# Designing an antibody Fv against a MerR-type domain

The target is a bacterial HTH merR-type domain-containing protein.

Target sequence: MEKRNEDYSALLDVELLKKLVVGIGEVSRITGIPIRKIRYWEEKGIIQSQKDKEGTTRRYDYMNIKKILLIQEMLEEGFTLEASVKKVEKRLLTLNDMFKNLSNHLEDKSSNSEEK

Starting Fv, numbered sequentially along each chain: VH: QVQLVQSGAEVKKPGASVKVSCKASGYNFLTSLIHWVRQAPGQGLEWMGRIYPHKGTTKYAPRLQDRVTMTRDTSTSTVYMELSSLRSEDTAVYYCARQDVDAPGGTGAFDYWGQGTTVTVSS VL: DVVMTQSPLSLPVTLGQPASISCKSSQSLLDSNGTNNLNWFQQRPGQSPRRLIYKGSNRDSGVPDRFSGSGSGTDFTLKISRVEAEDVGVYYCMQNLDLLRTFGQGTRLEIK

A model of the two together, with the target as the first chain:
């Protein structure tokens, strides 16, 4: 059976996606990765959080969550952490270019949907 | 304490198969990869492949991928390496070795080794 | 494949003297985080390999401080400052940058 019997690209709201941030506890639940491991990767500069002013809560956006998932997949394949980070960062540049292209398409289409 | 205990020595004829076991203890079996490395008499170390016990996924050295199969039994914390169509050059000591996937700093590769299993292939 | 080349392959050493083993890789093992993906193992006669050094220069727990690793990129060295009788064995470097792990040929250390 085809894996893509539905195309959700028309529902993609890139501006909303950019605004979606979650706390470290939710990242851990989403990724299945222990909080200590997430903190360690941030300490080493592998991922970056957004600090909530006054709240001191670490918030992570979609791209950082995706990076965590991809790094974990590489680790499970047997790559070292350092090799995994390098491969994922290269792969994320490609994904970012695709995401940027979809955002441009959605921004062009949004003038129709924002016909307000 | 982490321990990897392998099955005993085997003597095989060319064309047969051998299955070596590696039983893990002292750590979470599901959080580590198990690699297999062999050493022919008087020779160096050769990486054969690895298995991730949690998902059962494998990666094999290209030279061996047609003849090697790695499996696991999570209920006994044991991995198995099977090498088929044995040749005399497969005579070696076979080792299992651990790589810890959950180590946050990535320091766990090949930190623990089994005692080795001698496989002799002779006619 | 990343090819690992050790020299010398045989190293007779007088007890109490220093020993030095070279390992060269066919491609850089230094990653973007400044980590060298190079490990050293010791195999004593009749025993399994034992990790001595990881990430190029970090001694494993329980490894005597007479062992040290140095180098970066493609050129690495394992040094033993004063060889002891228990150091007899074969020493291997291994790269773990690539999924396909590859070892050097081994250096057999013997007491003269």
């Amino acid at each position: 059976m085809e894996k893509r019997n539905e195309d959700y690209s028309a529902l993609l709201d890139v501006e909303l996606l950019k605004k979606l941030v979650v706390g470290i506890g939710e990242v851990s639940r989403i990724t299945g990765i222990p909080i200590r491991k997430i903190r360690y990767w941030e300490e080493k500069g592998i991922i970056q959080s957004q600090k909530d002013k006054e709240g001191t809560t670490r918030r992570y956006d979609y791209m950082n969550i995706k990076k965590i998932l991809l790094i974990q997949e590489m680790l499970e394949e047997g790559f070292t952490l350092e090799a995994s980070v390098k491969k994922v960062e290269k792969r994320l540049l490609t994904l970012n270019d695709m995401f940027k292209n979809l955002s441009n398409h959605l921004e062009d289409k949004s003038s129709n949907s924002e016909e307000k | 304490q982490v321990q990897l205990v392998q099955s005993g020595a085997e003597v095989k004829k060319p064309g047969a198969s051998v299955k070596v076991s590696c039983k893990a203890s002292g750590y979470n079996f599901l959080t580590s990869l198990i690699h297999w490395v062999r050493q022919a008499p008087g020779q160096g170390l050769e990486w054969m492949g690895r298995i991730y016990p949690h998902k059962g996924t494998t990666k094999y050295a290209p030279r061996l991928q047609d003849r090697v199969t790695m499996t696991r039994d999570t209920s006994t914390s044991t991995v198995y390496m099977e090498l088929s169509s044995l040749r005399s050059e497969d005579t070696a000591v076979y080792y299992c070795a651990r790589q810890d996937v959950d180590a946050p700093g990535g320091t766990g590769a090949f930190d623990y080794w089994g005692q080795g299993t001698t496989v002799t292939v002779s006619s | 494949d990343v090819v690992m080349t050790q020299s010398p392959l045989s190293l007779p050493v007088t007890l109490g003297q220093p020993a030095s083993i070279s390992c060269k890789s066919s491609q850089s093992l230094l990653d973007s985080n400044g980590t060298n993906n190079l490990n050293w193992f010791q195999q004593r006669p009749g025993q399994s390999p034992r990790r001595l050094i990881y990430k190029g220069s970090n001694r494993d727990s329980g490894v005597p401080d007479r062992f040290s690793g140095s180098g970066s990129g493609t050129d690495f060295t394992l040094k033993i400052s004063r060889v002891e009788a228990e150091d007899v064995g074969v020493y291997y470097c291994m790269q773990n940058l690539d999924l396909l792990r590859t070892f050097g040929q081994g250096t057999r250390l013997e007491i003269k």

Every structure and binding change here is a computer prediction, with no measurement behind it.

## The light-chain loops and CDR-H3

Q: Round 1 combines light-chain N33S and R101P. N33 in CDR-L1 rests against target E82, while R101 in CDR-L3 hydrogen-bonds to the backbone of target G78. How does the pair fare?

A: It is predicted to be harmful, so the starting design remains the baseline, the best design so far. The variant cannot be placed reliably on the target. Proline cannot replace arginine's hydrogen bond and may distort the loop, but either mutation could be responsible.

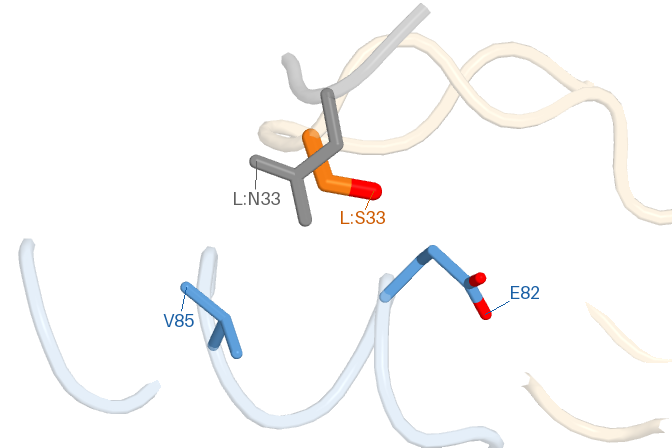
Light-chain N33S near target E82 and V85, overlaid on the earlier design's pose, with the old side chain gray, the new one orange and target residues blue. Only one of the repeated predictions is pictured each time, with dashes for its possible hydrogen bonds; only those that persist from model to model count as bonds in the text.

Q: Round 2 tries heavy-chain V101W and light-chain N33M. V101 in CDR-H3 touches target L75 and hydrogen-bonds through its backbone to target K37, while N33 meets target E82. What do larger side chains do?

A: They are predicted to be harmless but bring no gain, and the baseline stays. Tryptophan keeps valine's contacts, and methionine reaches target V85 as well as E82. Both sites seem to have spare room.

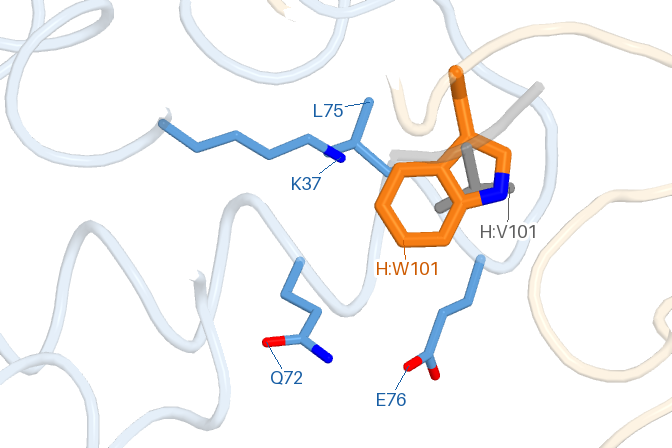
Heavy-chain V101W with target K37, Q72, L75 and E76.

Q: Round 3 makes heavy-chain G105D in CDR-H3, where glycine only grazes target Y40, L81 and E82. What follows from adding a side chain?

A: The variant is expected to be a stronger binder and becomes the baseline. Aspartate settles against target Y40. That contact may explain the gain, and replacing a flexible glycine could also steady the loop.

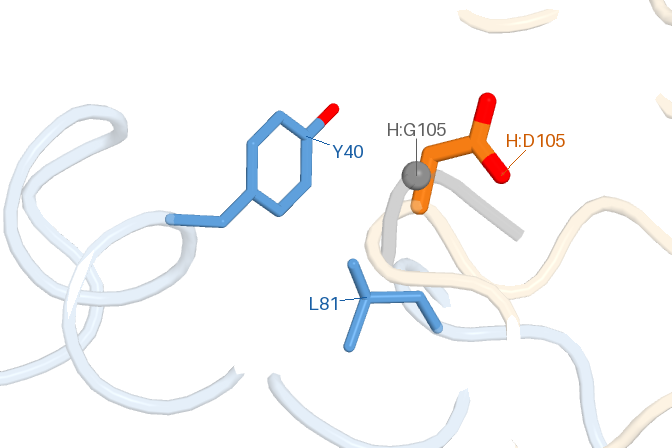
Heavy-chain G105D with target Y40 and L81.

Q: Round 4 brings light-chain N96L to CDR-L3, replacing an asparagine that lies against target T80. How does a nonpolar residue do here?

A: Predicted binding is about the same, and the mutation is left behind. Leucine finds no lasting contact, and light-chain T35 loses its hydrogen bond and packing with target E82. The contacts do not explain why these losses cost so little.

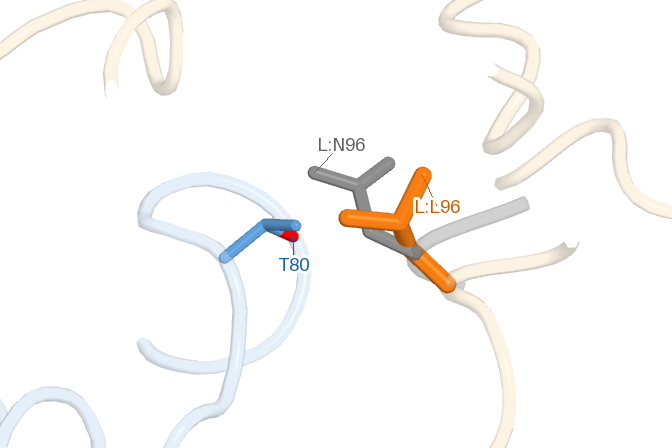
Light-chain N96L with target T80.

## Around target residues 75 to 82

Q: Round 5 tests heavy-chain L33N in CDR-H1. In the baseline, this leucine only brushes target L75, E76, E77 and G78. Does its identity matter?

A: The mutation is predicted to be very harmful and is dropped. No reliable bound arrangement emerges. The light contacts hardly account for so large an effect, though leucine may support neighbouring loops in a way that polar asparagine cannot.

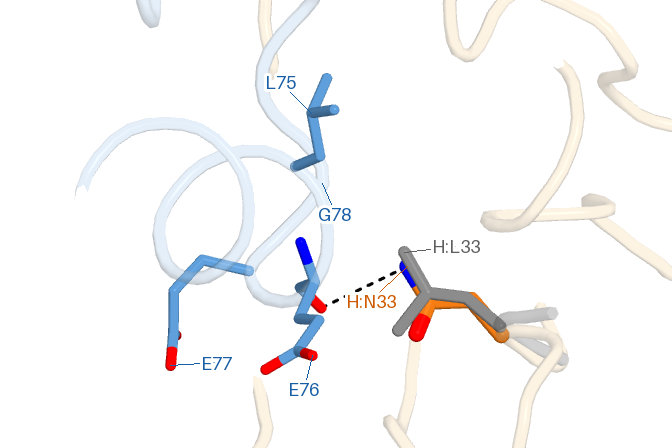
Heavy-chain L33N with target L75, E76, E77 and G78.

Q: Round 6 pairs heavy-chain G106K with light-chain L99I. G106 in CDR-H3 skims target L81, and L99 in CDR-L3 sits against target G78 and F79. What is the result?

A: A weaker binder is expected, so neither mutation is kept. Lysine has no steady partner. Isoleucine retains leucine's contacts and adds target E77, while light-chain T35 loses its hydrogen bond to target E82. Either the lost glycine or the altered branching might disturb the fit.

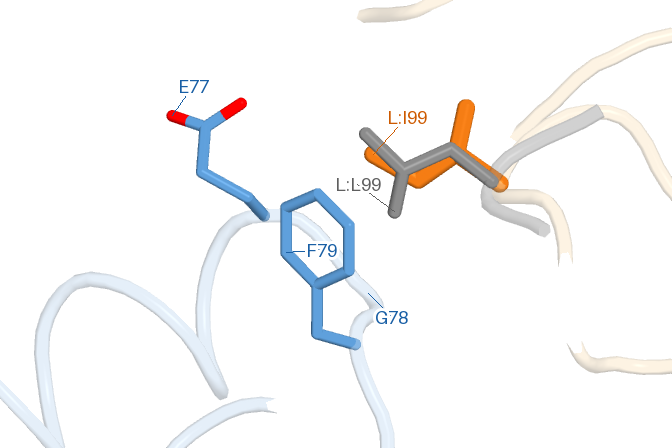
Light-chain L99I with target E77, G78 and F79.

Q: Round 7 joins heavy-chain V101I to light-chain N37D. V101 now touches target L75 and E76, with its backbone bonded to target K37, while N37 in CDR-L1 scarcely reaches target T80. How does this combination do?

A: It is predicted to be helpful, and both mutations enter the baseline. Isoleucine preserves valine's contacts, and aspartate hydrogen-bonds to target T80 despite the like charge of nearby E82. Heavy-chain Q99 gains packing with target G78 and a hydrogen bond to the F79 backbone. Light-chain K55 gains packing with target E82 as light-chain T35 lets go of it. The new hydrogen bonds may drive the improvement, but neither mutation can be credited alone.

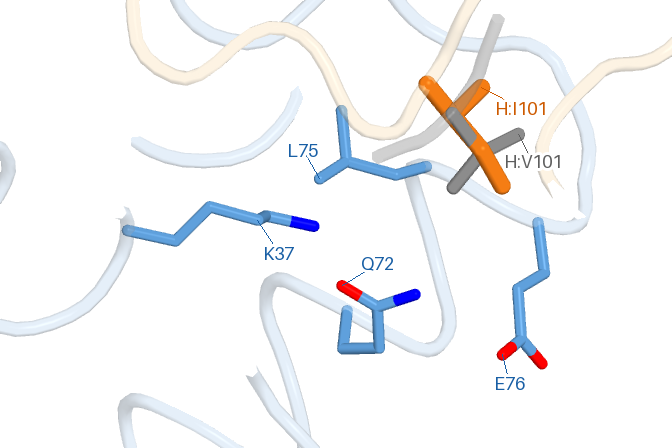
Heavy-chain V101I with target K37, Q72, L75 and E76.

## The CDR3 loops and CDR-H2

Q: Round 8 makes heavy-chain P104Y and light-chain R101T. P104 in CDR-H3 leans on target K37 and Y40, and R101 bonds to the target's G78 backbone. What happens when both change?

A: The variant is expected to be a much weaker binder and is set aside. The Fv shifts on the target, with tyrosine touching Y40 and threonine making no stable contact. Heavy-chain D105 leaves target Y40, heavy-chain Q99 loses its bond to target F79, and heavy-chain D102 moves its salt bridge from target R36 to K37. Losing proline's rigidity, arginine's anchor or both could cause this rearrangement.

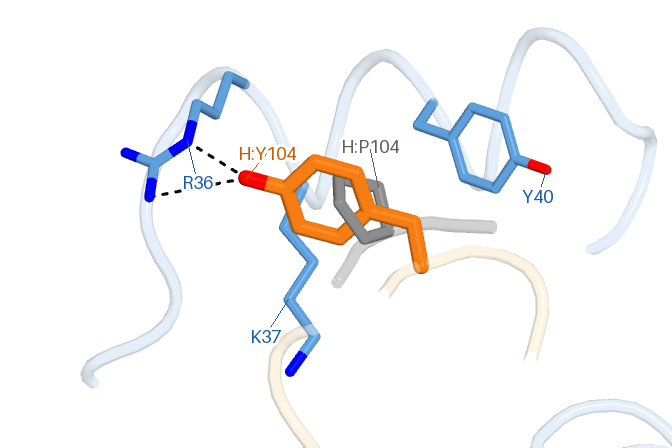
Heavy-chain P104Y with target R36, K37 and Y40.

Q: Round 9 introduces heavy-chain Y52K in CDR-H2. The tyrosine lies against target E76 and hydrogen-bonds to it. How does a positive charge compare?

A: It is predicted to be very harmful, and the baseline holds. No dependable pose is found. Although lysine complements glutamate's charge, its flexible chain probably cannot stand in for the ring's broad surface.

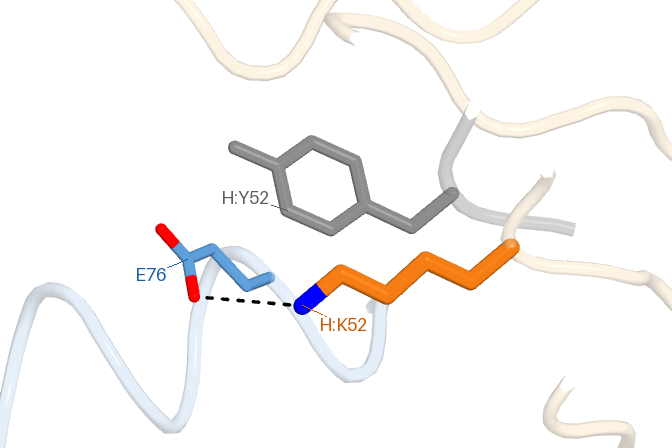
Heavy-chain Y52K with target E76.

Q: Round 10 combines light-chain N96H and R101Q. N96 contacts target T80, and R101 bonds to the target's G78 backbone. How does CDR-L3 take these changes?

A: The pair is predicted to be harmful and is not kept. Histidine touches target T80 and takes over the G78 bond, while glutamine has no steady partner. Light-chain L99 gains target E77, but heavy-chain Q99 loses its G78 packing and F79 bond, and light-chain K55 its E82 packing. The recurring losses without light-chain R101 suggest that it matters, though each involves another mutation.

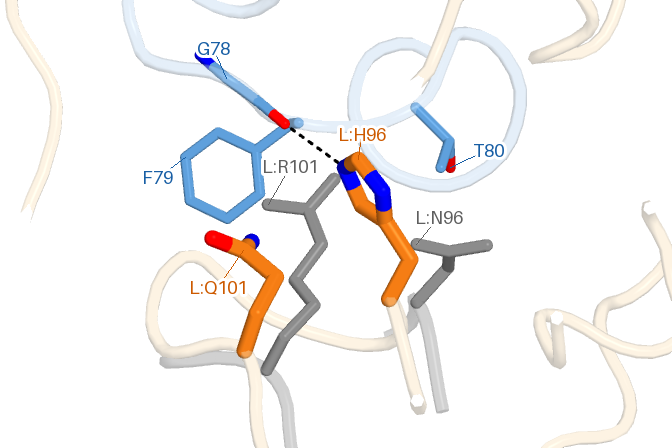
Light-chain N96H and R101Q with target G78, F79 and T80.

Q: Round 11 tries heavy-chain Y52D, replacing the tyrosine that touches and hydrogen-bonds to target E76. What does a short acid do?

A: A much weaker binder is expected, so tyrosine stays. Aspartate hardly reaches target E76, and heavy-chain D102 loses its salt bridge to target R36. Repulsion may contribute, but since lysine also fares badly, the missing ring is the likelier shared cause.

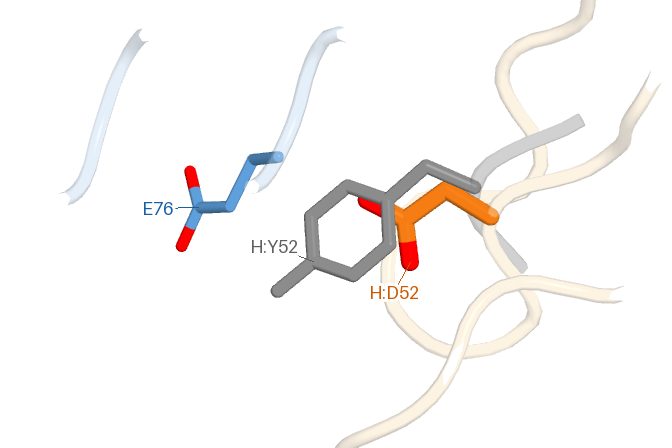
Heavy-chain Y52D with target E76.

Q: Round 12 makes heavy-chain R50Q in CDR-H2. The arginine presses against target E77, forms a salt bridge with it and hydrogen-bonds to its backbone. Is the charge needed?

A: The mutation is predicted to be roughly neutral, and the baseline is unchanged. Glutamine keeps the backbone bond, and heavy-chain K59 comes into contact with target E77. This may offset the missing salt bridge and the other losses: heavy-chain Q99's G78 packing and F79 bond, and light-chain D37's bond to target T80.

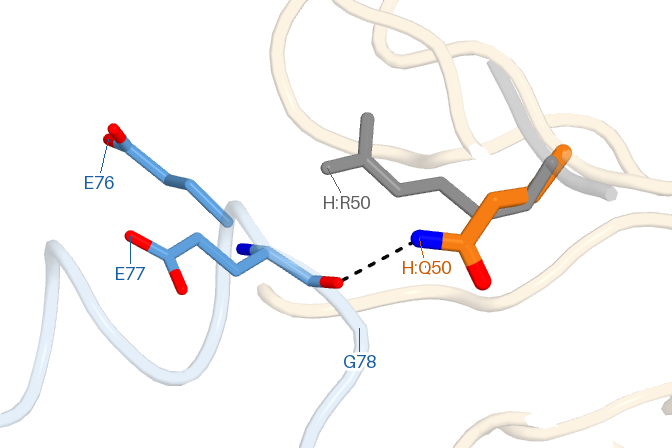
Heavy-chain R50Q with target E76, E77 and G78.

Q: Round 13 tests heavy-chain Y52H. Can another aromatic residue replace tyrosine's packing and hydrogen bond with target E76?

A: The variant is expected to be a weaker binder and is dropped, though the loss is smaller than with lysine or aspartate. Histidine still rests on target E76 but makes no hydrogen bond. The position seems to reward both a ring and the reach of tyrosine's hydroxyl.

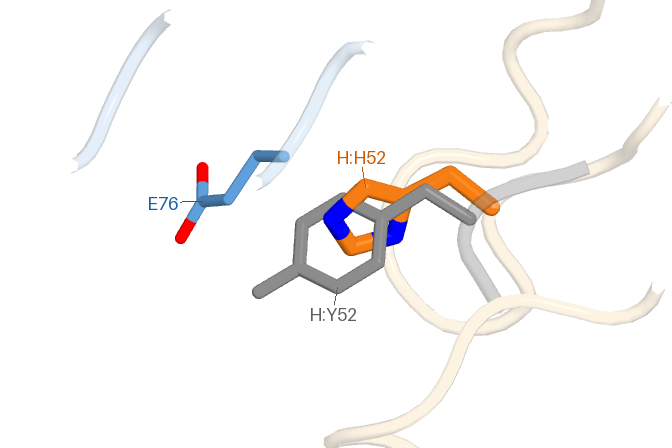
Heavy-chain Y52H with target E76.

## The patches at target E82 and Y40

Q: Round 14 brings light-chain D31H to CDR-L1, where aspartate sits against the likewise negative target E82. How does histidine fare?

A: It is predicted to be helpful and joins the baseline. Histidine contacts target E82 and A83. Light-chain N33 gains a hydrogen bond to target E82, and light-chain D37 nestles against target T80, although heavy-chain Q99's F79 bond and light-chain K55's E82 packing disappear. Relief of charge repulsion is a likely reason, perhaps aided by the ring's wider surface.

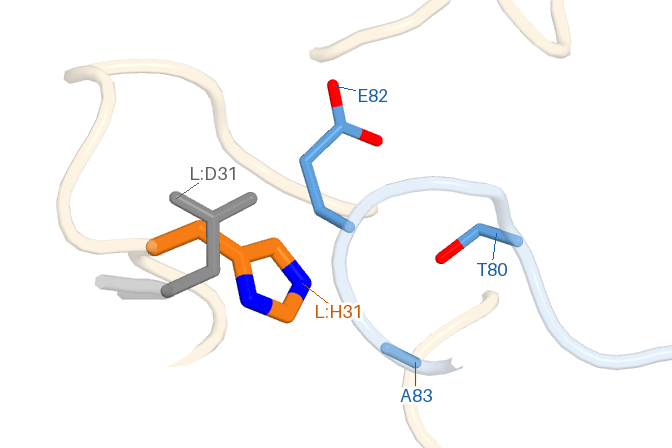
Light-chain D31H with target T80, E82 and A83.

Q: Round 15 makes heavy-chain P104E. The proline touches target K37 and Y40, and its backbone now hydrogen-bonds to target W41. What does an acid do here?

A: It is predicted to be harmless, with no clear benefit, so proline stays. Glutamate keeps the contacts with target K37 and Y40 and forms a salt bridge with R36, but the W41 bond is gone. The gain and loss may cancel.

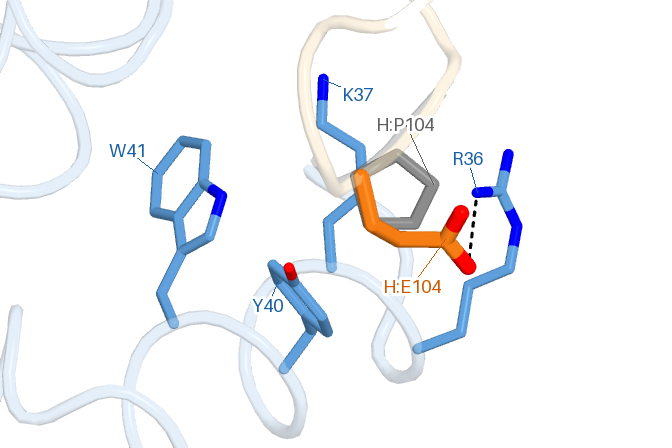
Heavy-chain P104E with target R36, K37, Y40 and W41.

## The whole interface

The best design is the baseline from round 14, carrying heavy-chain V101I and G105D with light-chain D31H and N37D. It is expected to be a much stronger binder than the start, and its interface is modelled with moderate confidence.

Final Fv: VH: QVQLVQSGAEVKKPGASVKVSCKASGYNFLTSLIHWVRQAPGQGLEWMGRIYPHKGTTKYAPRLQDRVTMTRDTSTSTVYMELSSLRSEDTAVYYCARQDIDAPDGTGAFDYWGQGTTVTVSS VL: DVVMTQSPLSLPVTLGQPASISCKSSQSLLHSNGTNDLNWFQQRPGQSPRRLIYKGSNRDSGVPDRFSGSGSGTDFTLKISRVEAEDVGVYYCMQNLDLLRTFGQGTRLEIK

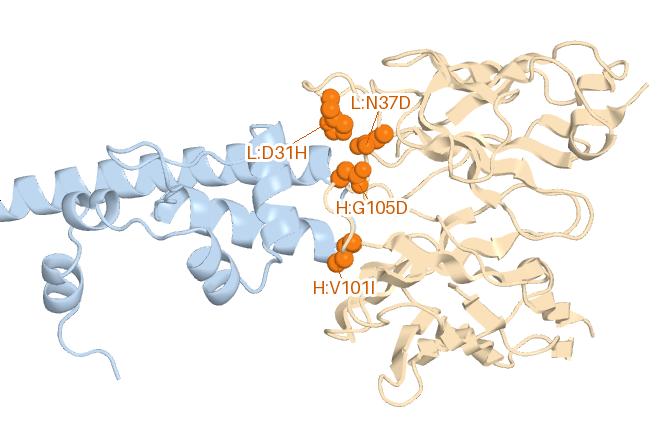
The final complex, with the target pale blue, the binder pale orange and side chains that differ from the start as orange spheres.

The predictions favor a binder that grips target residues 75 to 83. At target E76, they prefer tyrosine at heavy-chain 52, alongside a salt bridge from heavy-chain K55. At target E77, heavy-chain 50 supplies a hydrogen bond to the backbone, which either arginine or glutamine can provide. The target's G78 backbone takes hydrogen bonds from heavy-chain Q99 and light-chain R101, while light-chain L99 covers G78 and F79.

Around target T80 and E82, the favored light-chain residues are histidine at 31 and polar partners such as N33, T35, D37 and K55. D37 has been tested only together with heavy-chain I101, whose position accommodates hydrophobic side chains of varied size. Against target Y40, aspartate is preferred to glycine at heavy-chain 105, and proline or glutamate suits heavy-chain 104.

The predictions argue against replacing heavy-chain Y52, putting asparagine in place of heavy-chain L33, or leaving aspartate at light-chain 31. With less certainty, because the evidence comes from paired mutations, they also discourage giving up light-chain R101.